# Reading a nanobody–cytochrome interface, mutation by mutation

The target was a c-type cytochrome from Erythrobacteraceae, possibly one domain of a larger protein.

Target sequence: MKGLIAFAGLASLAAGTAYAVTPDDRVAAGQKVFEAKCALCHAKVGTGTMMLARRLGEADAMLANRKDLDPSYVEAVVRHGIGSMPAITRVEVSDEQLGQIAAYLTRNNPEEK

Starting nanobody: QVQLQESGGGLVQAGGSLRLSCTVSGRSFRYGDVGWFRQAAGKGREFVAAMEPPFGITYHTDSVKGRFTISKDSAKNTMYLQMNSLKPEDTAVYYCAHQPPLSDPRPPENYDNWGQGTQVTVSS

Computed backbone of the complex, before any changes:
């Protein structure tokens, strides 16, 4: 009977494609949050980048290009501040958004040995 | 577990210079602080200088400010202490140490991993 096959097809339609959040999706979301919330200071001509260039040199000044940041440390620094960077509250950047920023900023880290 | 290895100590005349090195294992160079402490004979360990390596924030005790400079080589996970204009009062065993982030880098009790130390002796 055609109804059983059509009912199996309807069950397949109801199941739809479920999207799991992948590491690349988290990185892409983090880039958007970083650009919206951080880039005023940490883009190429921002005050944060300028201060980092003074301390670290130009090669290490752009956070988005770093390969040596720890994701947990990024989260800690954002919440507590460091040096001239003020603490950023959960009202400004949620915990989920902060995790996304950390994933973005550490996307280029080499595999740990 | 954080491992630290000092090198570069020795005997130098007053007014001379030495550079100490501290190599830090693994990801610990990517968070917290790496500090230099010194211990003169019969005294406790005193703070000299520290760096937060990812973002380059540095701290110095007043008696070494302007004479000692802290720097890093991130590719080698190594922090340096350049010691210029050395005085006999700088004679001590110099230790590097690591602490987790967000604590004052000056008290030695905040550091949970220590190197074995390197002797610096400044003669008159």
């Amino acid at each position: 009977m055609k109804g059983l096959i059509a009912f199996a097809g309807l069950a397949s339609l109801a199941a739809g494609t479920a999207y799991a959040v992948t590491p690349d999706d988290r990185v892409a979301a983090g880039q958007k949050v970083f650009e919206a919330k951080c880039a005023l200071c940490h883009a190429k001509v921002g005050t944060g980048t300028m201060m980092l260039a003074r301390r670290l040199g130009e090669a290490d000044a752009m956070l988005a290009n770093r390969k040596d940041l720890d994701p947990s440390y990024v989260e800690a620094v954002v919440r507590h501040g460091i040096g001239s960077m003020p603490a950023i509250t959960r009202v400004e950047v949620s915990d989920e958004q902060l995790g996304q920023i950390a994933a973005y900023l550490t996307r280029n880290n080499p595999e740990e040995k | 577990q954080v491992q630290l290895q000092e090198s570069g100590g020795g005997l130098v005349q007053a007014g001379g210079s030495l550079r100490l090195s501290c190599t830090v294992s693994g990801r610990s160079f990517r968070y917290g602080d790496v500090g230099w402490f010194r211990q003169a004979a019969g005294k406790g360990r005193e703070f000299v200088a520290a760096m937060e390596p990812p973002f380059g924030i540095t701290y110095h005790t007043d008696s070494v400010k302007g004479r000692f400079t802290i720097s890093k080589d991130s590719a080698k996970n190594t922090m340096y202490l350049q010691m210029n204009s050395l005085k006999p009062e700088d004679t001590a065993v110099y230790y590097c140490a690591h602490q987790p982030p967000l604590s004052d880098p000056r008290p030695p009790e905040n550091y949970d991993n220590w190197g074995q130390g390197t002797q610096v002796t400044v003669s008159s």

The site combined helical target residues, including L52, R55, L63, Y73, A76, V77 and H80, with loop residues such as R66, D68, L69, D70 and I82. Numbering runs sequentially along each chain and follows no antibody scheme. However believable, the structures and binding effects here were all computed, never measured. Each mutant was built on and compared with the baseline, the best design up to that point.

## 1. Positions 27 and 102

R to L at position 27, with L to M at position 102, underperformed badly in silico. In CDR1, R27 had formed a salt bridge with target D70, which leucine cannot do. In CDR3, L102 had rested against target A76 and H80. The mutant could not be placed reliably, and neither mutation could be singled out.

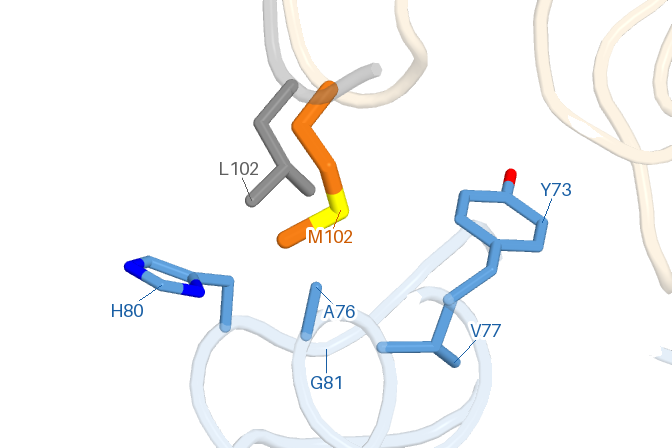
L to M at position 102, overlaid on the earlier pose near target A76 and H80, with the old side chain gray, the new one orange and target residues blue. In every panel, a dashed line is a polar contact in that particular model; the description keeps to bonds found in a majority of the models.

## 2. Position 52

E to Q at position 52 was predicted to destabilize the complex severely. This CDR2 glutamate had hydrogen-bonded to target Y73 and touched both Y73 and I82. Glutamine kept only I82, and binder F55 shifted off target L63. Since the two side chains are similar in size, the carboxylate probably mattered as the stronger acceptor for a tyrosine hydroxyl.

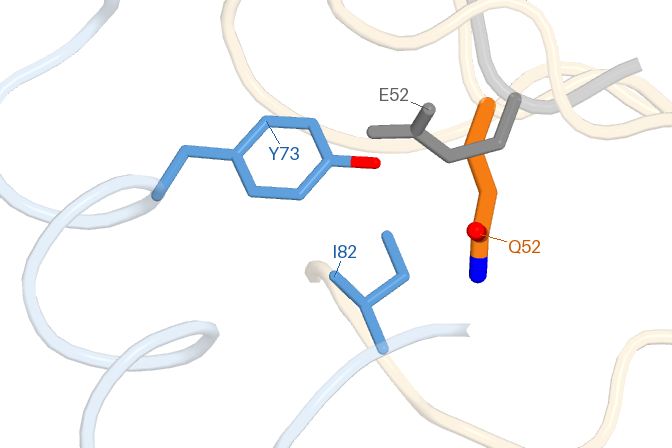
E to Q at position 52, with target Y73 and I82.

## 3. Positions 27 and 31

R to S at position 27 and Y to I at position 31 came out about level with the baseline and were not kept. Serine gave up the salt bridge to target D70, while I31 preserved the tyrosine's contact with target Y73 and also reached D70. Either the bridge was dispensable or the new packing made up for it.

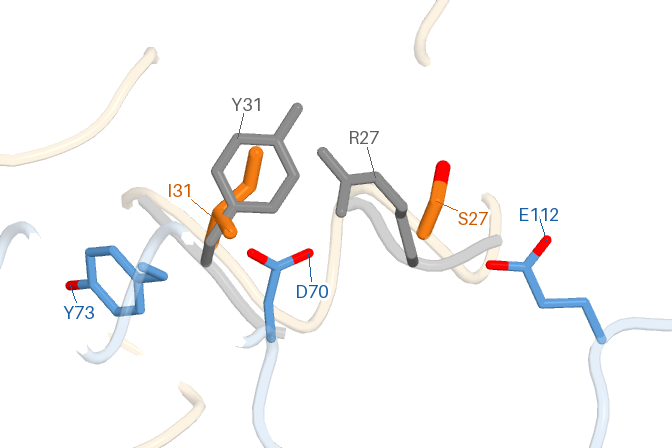
Y to I at position 31 and R to S at position 27, with target D70, Y73 and E112.

## 4. Position 31

With Y to G at position 31, the nanobody was far less likely to bind, by the model. No dependable pose emerged. Glycine removed the side chain that had leaned on target Y73, and may also have loosened CDR1.

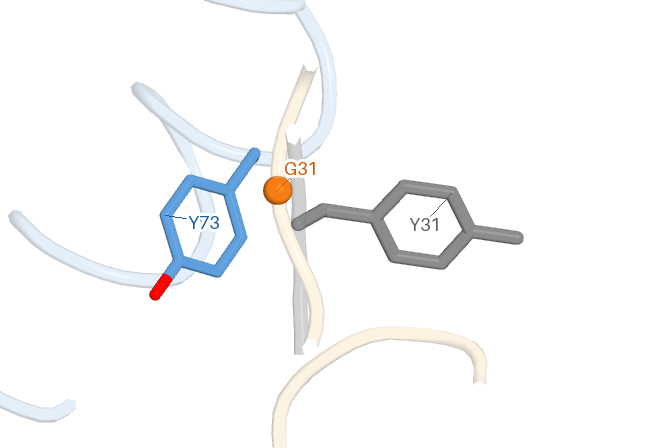
Y to G at position 31, beside target Y73.

## 5. Positions 55 and 56

F to Y at position 55, plus G to S at position 56, came out far behind in the prediction, with its placement uncertain. Binder F55 had nestled among target L52, L63, L69, Y73 and V77, its backbone hydrogen-bonded to target R55. A hydroxyl may be costly in such greasy surroundings. Alternatively, serine may have strained the loop at G56, which had only grazed target R55 and L56.

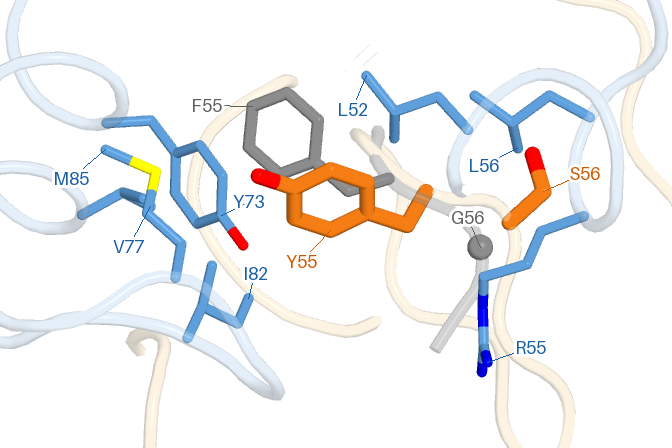
F to Y at position 55 and G to S at position 56, with target L52, R55, L56, Y73 and V77.

## 6. Position 32

G to L at position 32 underperformed by a wide margin in silico. The glycine had merely brushed target Y73, and the mutant had no trustworthy pose. Lost contact explained little, so CDR1 perhaps needed glycine's small size or backbone freedom.

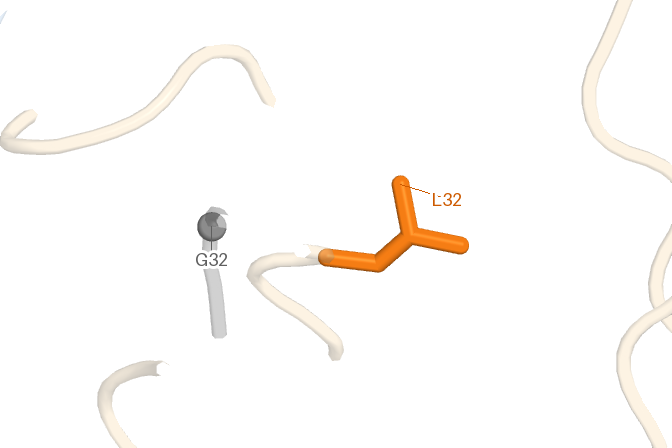
G to L at position 32, with no target residue close enough to draw.

## 7. Positions 30 and 55

R to I at position 30 and F to H at position 55 were together predicted to destabilize the complex greatly. Binder R30 had touched target D68 and paired with target E112. The mutant, which could not be positioned with confidence, lacked that charge and had a smaller, more polar ring in place of F55. Either could have been responsible.

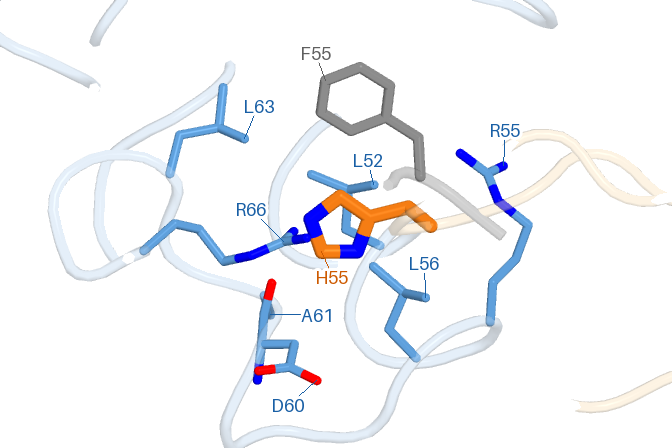
F to H at position 55, overlaid on the earlier pose near target L52, R55, L63 and R66.

## 8. Positions 55 and 57

F to V at position 55, with I to F at position 57, fell far behind in the prediction. No convincing complex formed in the model. Valine may have been too short to fill the hydrophobic pocket, or the new ring too bulky where I57 had met target I82.

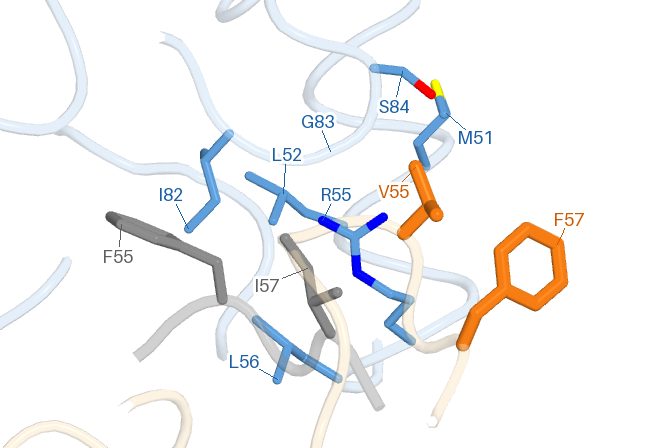
F to V at position 55 and I to F at position 57, overlaid on the earlier pose near target L52, R55 and I82.

## 9. Positions 54 and 57

P to S at position 54 and I to L at position 57 outperformed the baseline in silico, and both were carried forward. Serine retained proline's backbone hydrogen bond to target R66 and its contact with target Y73. Leucine kept target I82 and added R55 and G83. That broader packing was a plausible cause, though a more flexible CDR2 could also have helped.

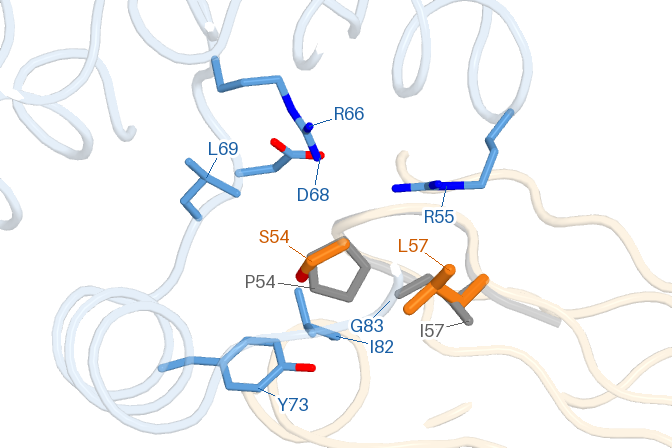
P to S at position 54 and I to L at position 57, with target R55, R66, Y73, I82 and G83.

## 10. Positions 31 and 52

Y to F at position 31, combined with E to M at position 52, left the nanobody much less likely to bind, by the model. The pose was unresolved. Both original residues had contacted target Y73, and methionine could not replace the glutamate's hydrogen bond. That fitted mutant 2, but left the effect of F31 unknown.

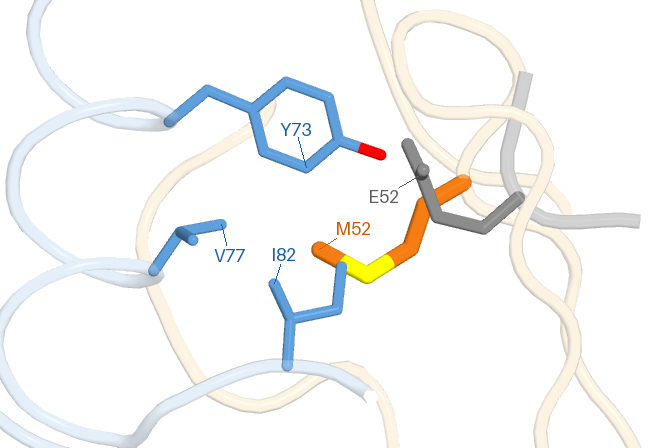
E to M at position 52, with target Y73, V77 and I82.

## 11. Position 102

L to P at position 102 was predicted to stabilize the complex and joined the baseline. Both residues lay against target H80. Elsewhere, framework K72 was no longer close to the like-charged target R66. Relieved repulsion may have contributed, as may a stiffer CDR3 with proline following P101.

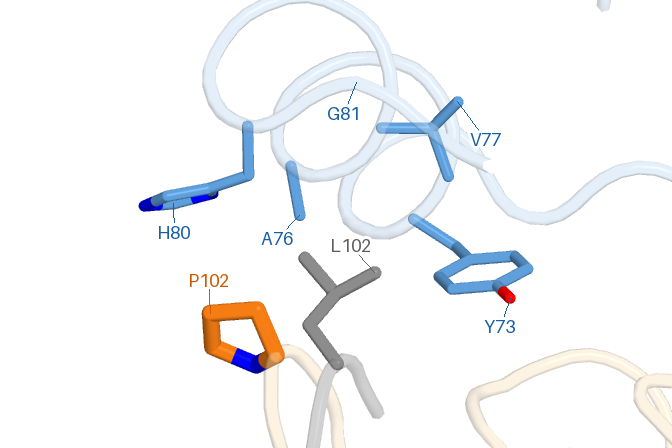
L to P at position 102, with target Y73, A76 and H80.

## 12. Position 54

S to I at position 54 came out far behind in the prediction. The local contacts with target R66 and Y73 survived, but binder R27 lost its bridge to target D70, R30 left target D68, and Y31 left target S72. Isoleucine, bulkier than serine or proline, may have nudged CDR1 away.

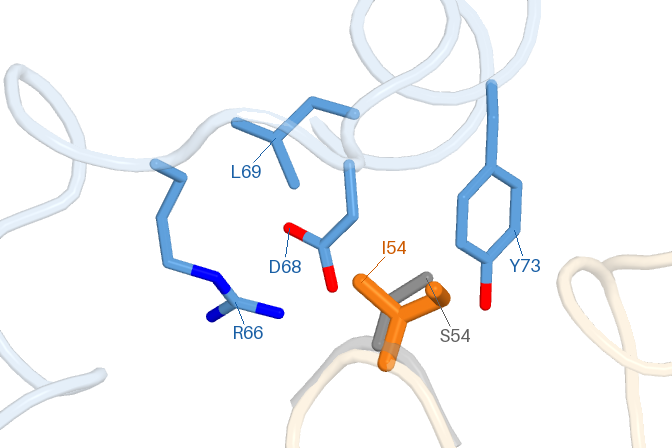
S to I at position 54, with target R66, D68, L69 and Y73.

## 13. Positions 27 and 54

R to I at position 27 and S to N at position 54 underperformed heavily in silico, yielding no reliable pose. Isoleucine could not pair with target D70, and asparagine added bulk where serine had met target R66 and Y73. Crowding would echo mutant 12, but the two effects were not separated.

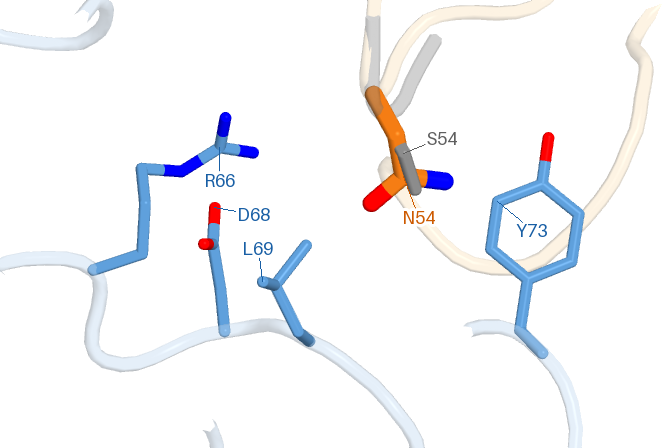
S to N at position 54, with target R66, D68, L69 and Y73.

## 14. Positions 34 and 104

V to I at position 34, with D to N at position 104, made the nanobody more likely to bind, by the model, and both entered the baseline. Neither position, in CDR1 and CDR3 respectively, touched the target consistently before or after. Contacts did not explain the gain, which might have come from internal packing or the removed negative charge.

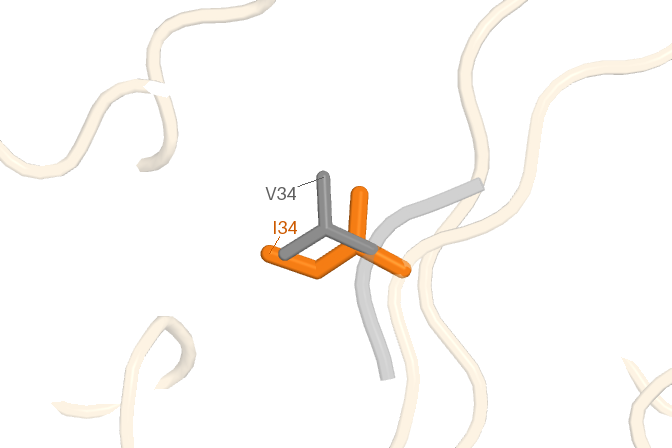
V to I at position 34, with no target residue near enough to show.

## 15. Positions 57 and 102

L to P at position 57 and P to L at position 102 were predicted to destabilize the complex sharply. The model settled on no clear pose. Proline could have bent CDR2 and forfeited leucine's packing against target R55, I82 and G83, while the second mutation undid the earlier gain beside target H80.

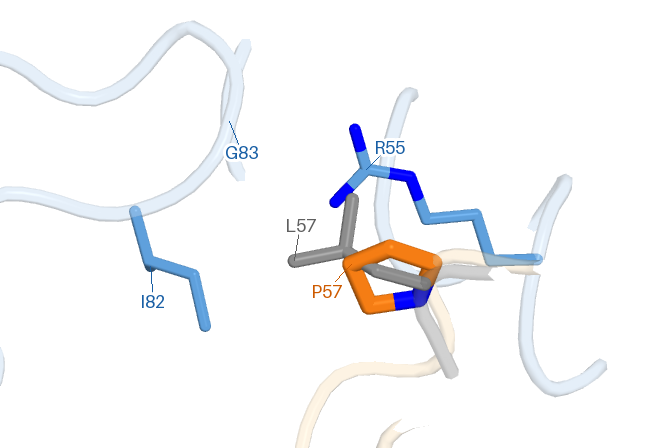
L to P at position 57, with target R55, I82 and G83.

## 16. Positions 31 and 101

Y to N at position 31, plus P to R at position 101, finished far behind in the prediction. N31 kept target Y73 but traded S72 for D70. P101 had sat against target Y73 and A76, whereas arginine only skimmed Y73. Binder R27 also switched from target D70 to E112, and S54 lost Y73. Looser packing around that tyrosine was a likely cost of the pair.

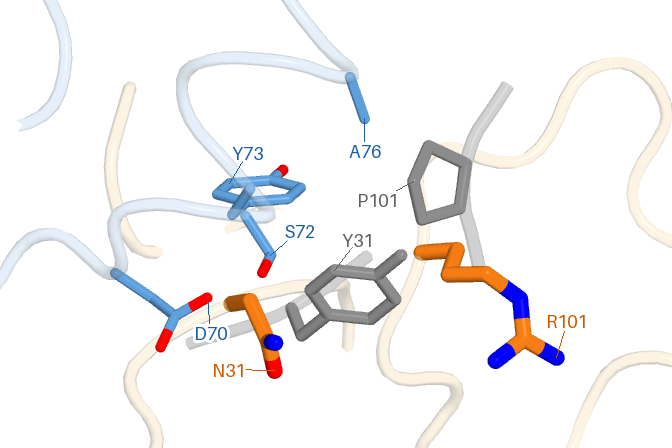
Y to N at position 31 and P to R at position 101, with target D70, S72, Y73 and A76.

## 17. Position 32

After G to R at position 32, binding was far less likely, by the model. Arginine found no lasting partner, binder Y31 slid from target S72 and Y73 to D70, and the bridge from binder R27 to D70 broke. As with leucine, a large side chain here seemed to disturb CDR1.

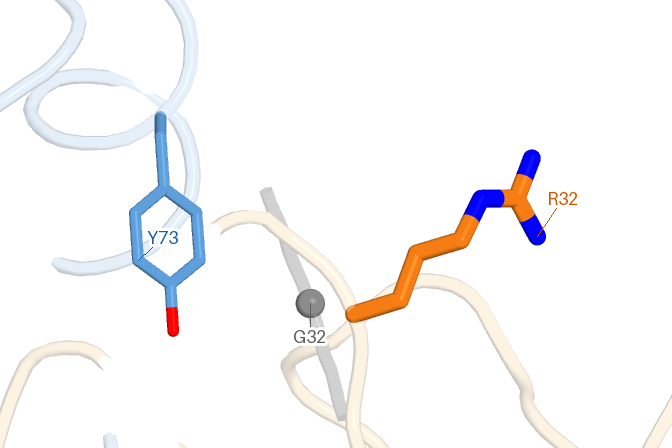
G to R at position 32, near target Y73.

## 18. Position 102

P to L at position 102, alone, strongly underperformed the baseline in silico. Leucine kept target H80 and gained A76, but binder P101 lost A76 in exchange. Together with mutant 11, this suggested that proline's hold on the loop's shape mattered more than leucine's reach.

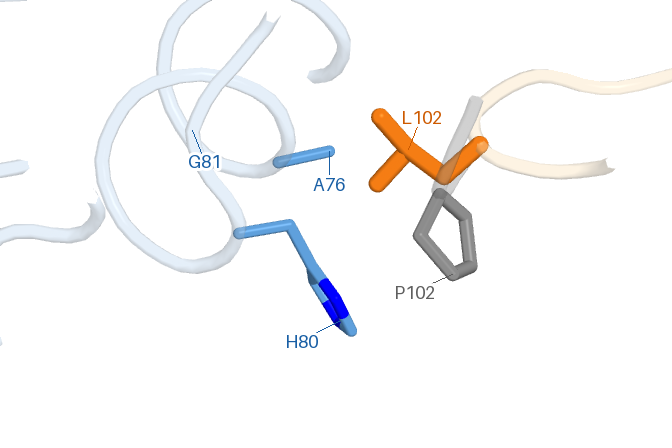
P to L at position 102, with target A76, H80 and G81.

## What the predictions favor

The best design was mutant 14, which came out far ahead of the start in the prediction and had a confidently modelled interface. It carried I34, S54, L57, P102 and N104.

Final sequence: QVQLQESGGGLVQAGGSLRLSCTVSGRSFRYGDIGWFRQAAGKGREFVAAMEPSFGLTYHTDSVKGRFTISKDSAKNTMYLQMNSLKPEDTAVYYCAHQPPPSNPRPPENYDNWGQGTQVTVSS

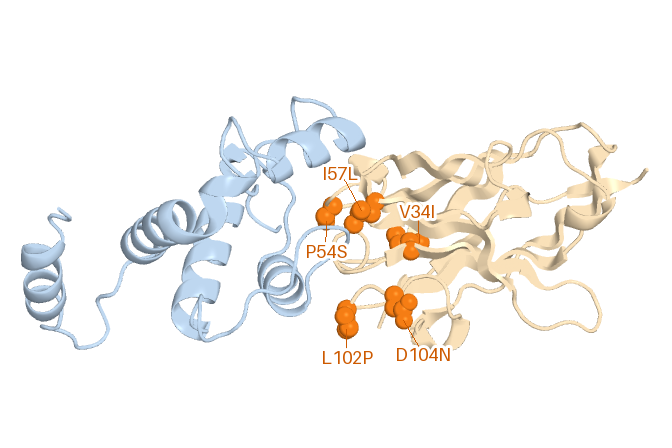
The final complex, with the target pale blue, the binder pale orange and side chains that differ from the start as orange spheres.

The predictions favored surrounding target Y73 with a hydrogen-bonding glutamate at binder position 52, a sizeable side chain such as tyrosine or isoleucine at 31, and proline at 101. Binder F55 filled the neighboring hydrophobic pocket, and every replacement fared poorly, although always alongside another mutation. The preferred rim had a compact residue at 54, leucine at 57 against target I82, and proline at 102 against target H80.

Binder R27 and R30 complemented target D70 and E112, though R27 could be given up when I31 accompanied the change. The clearest things to avoid, each tested alone, were neutralizing E52, stripping the side chain from 31, putting bulk at 32 or 54, and returning 102 to leucine.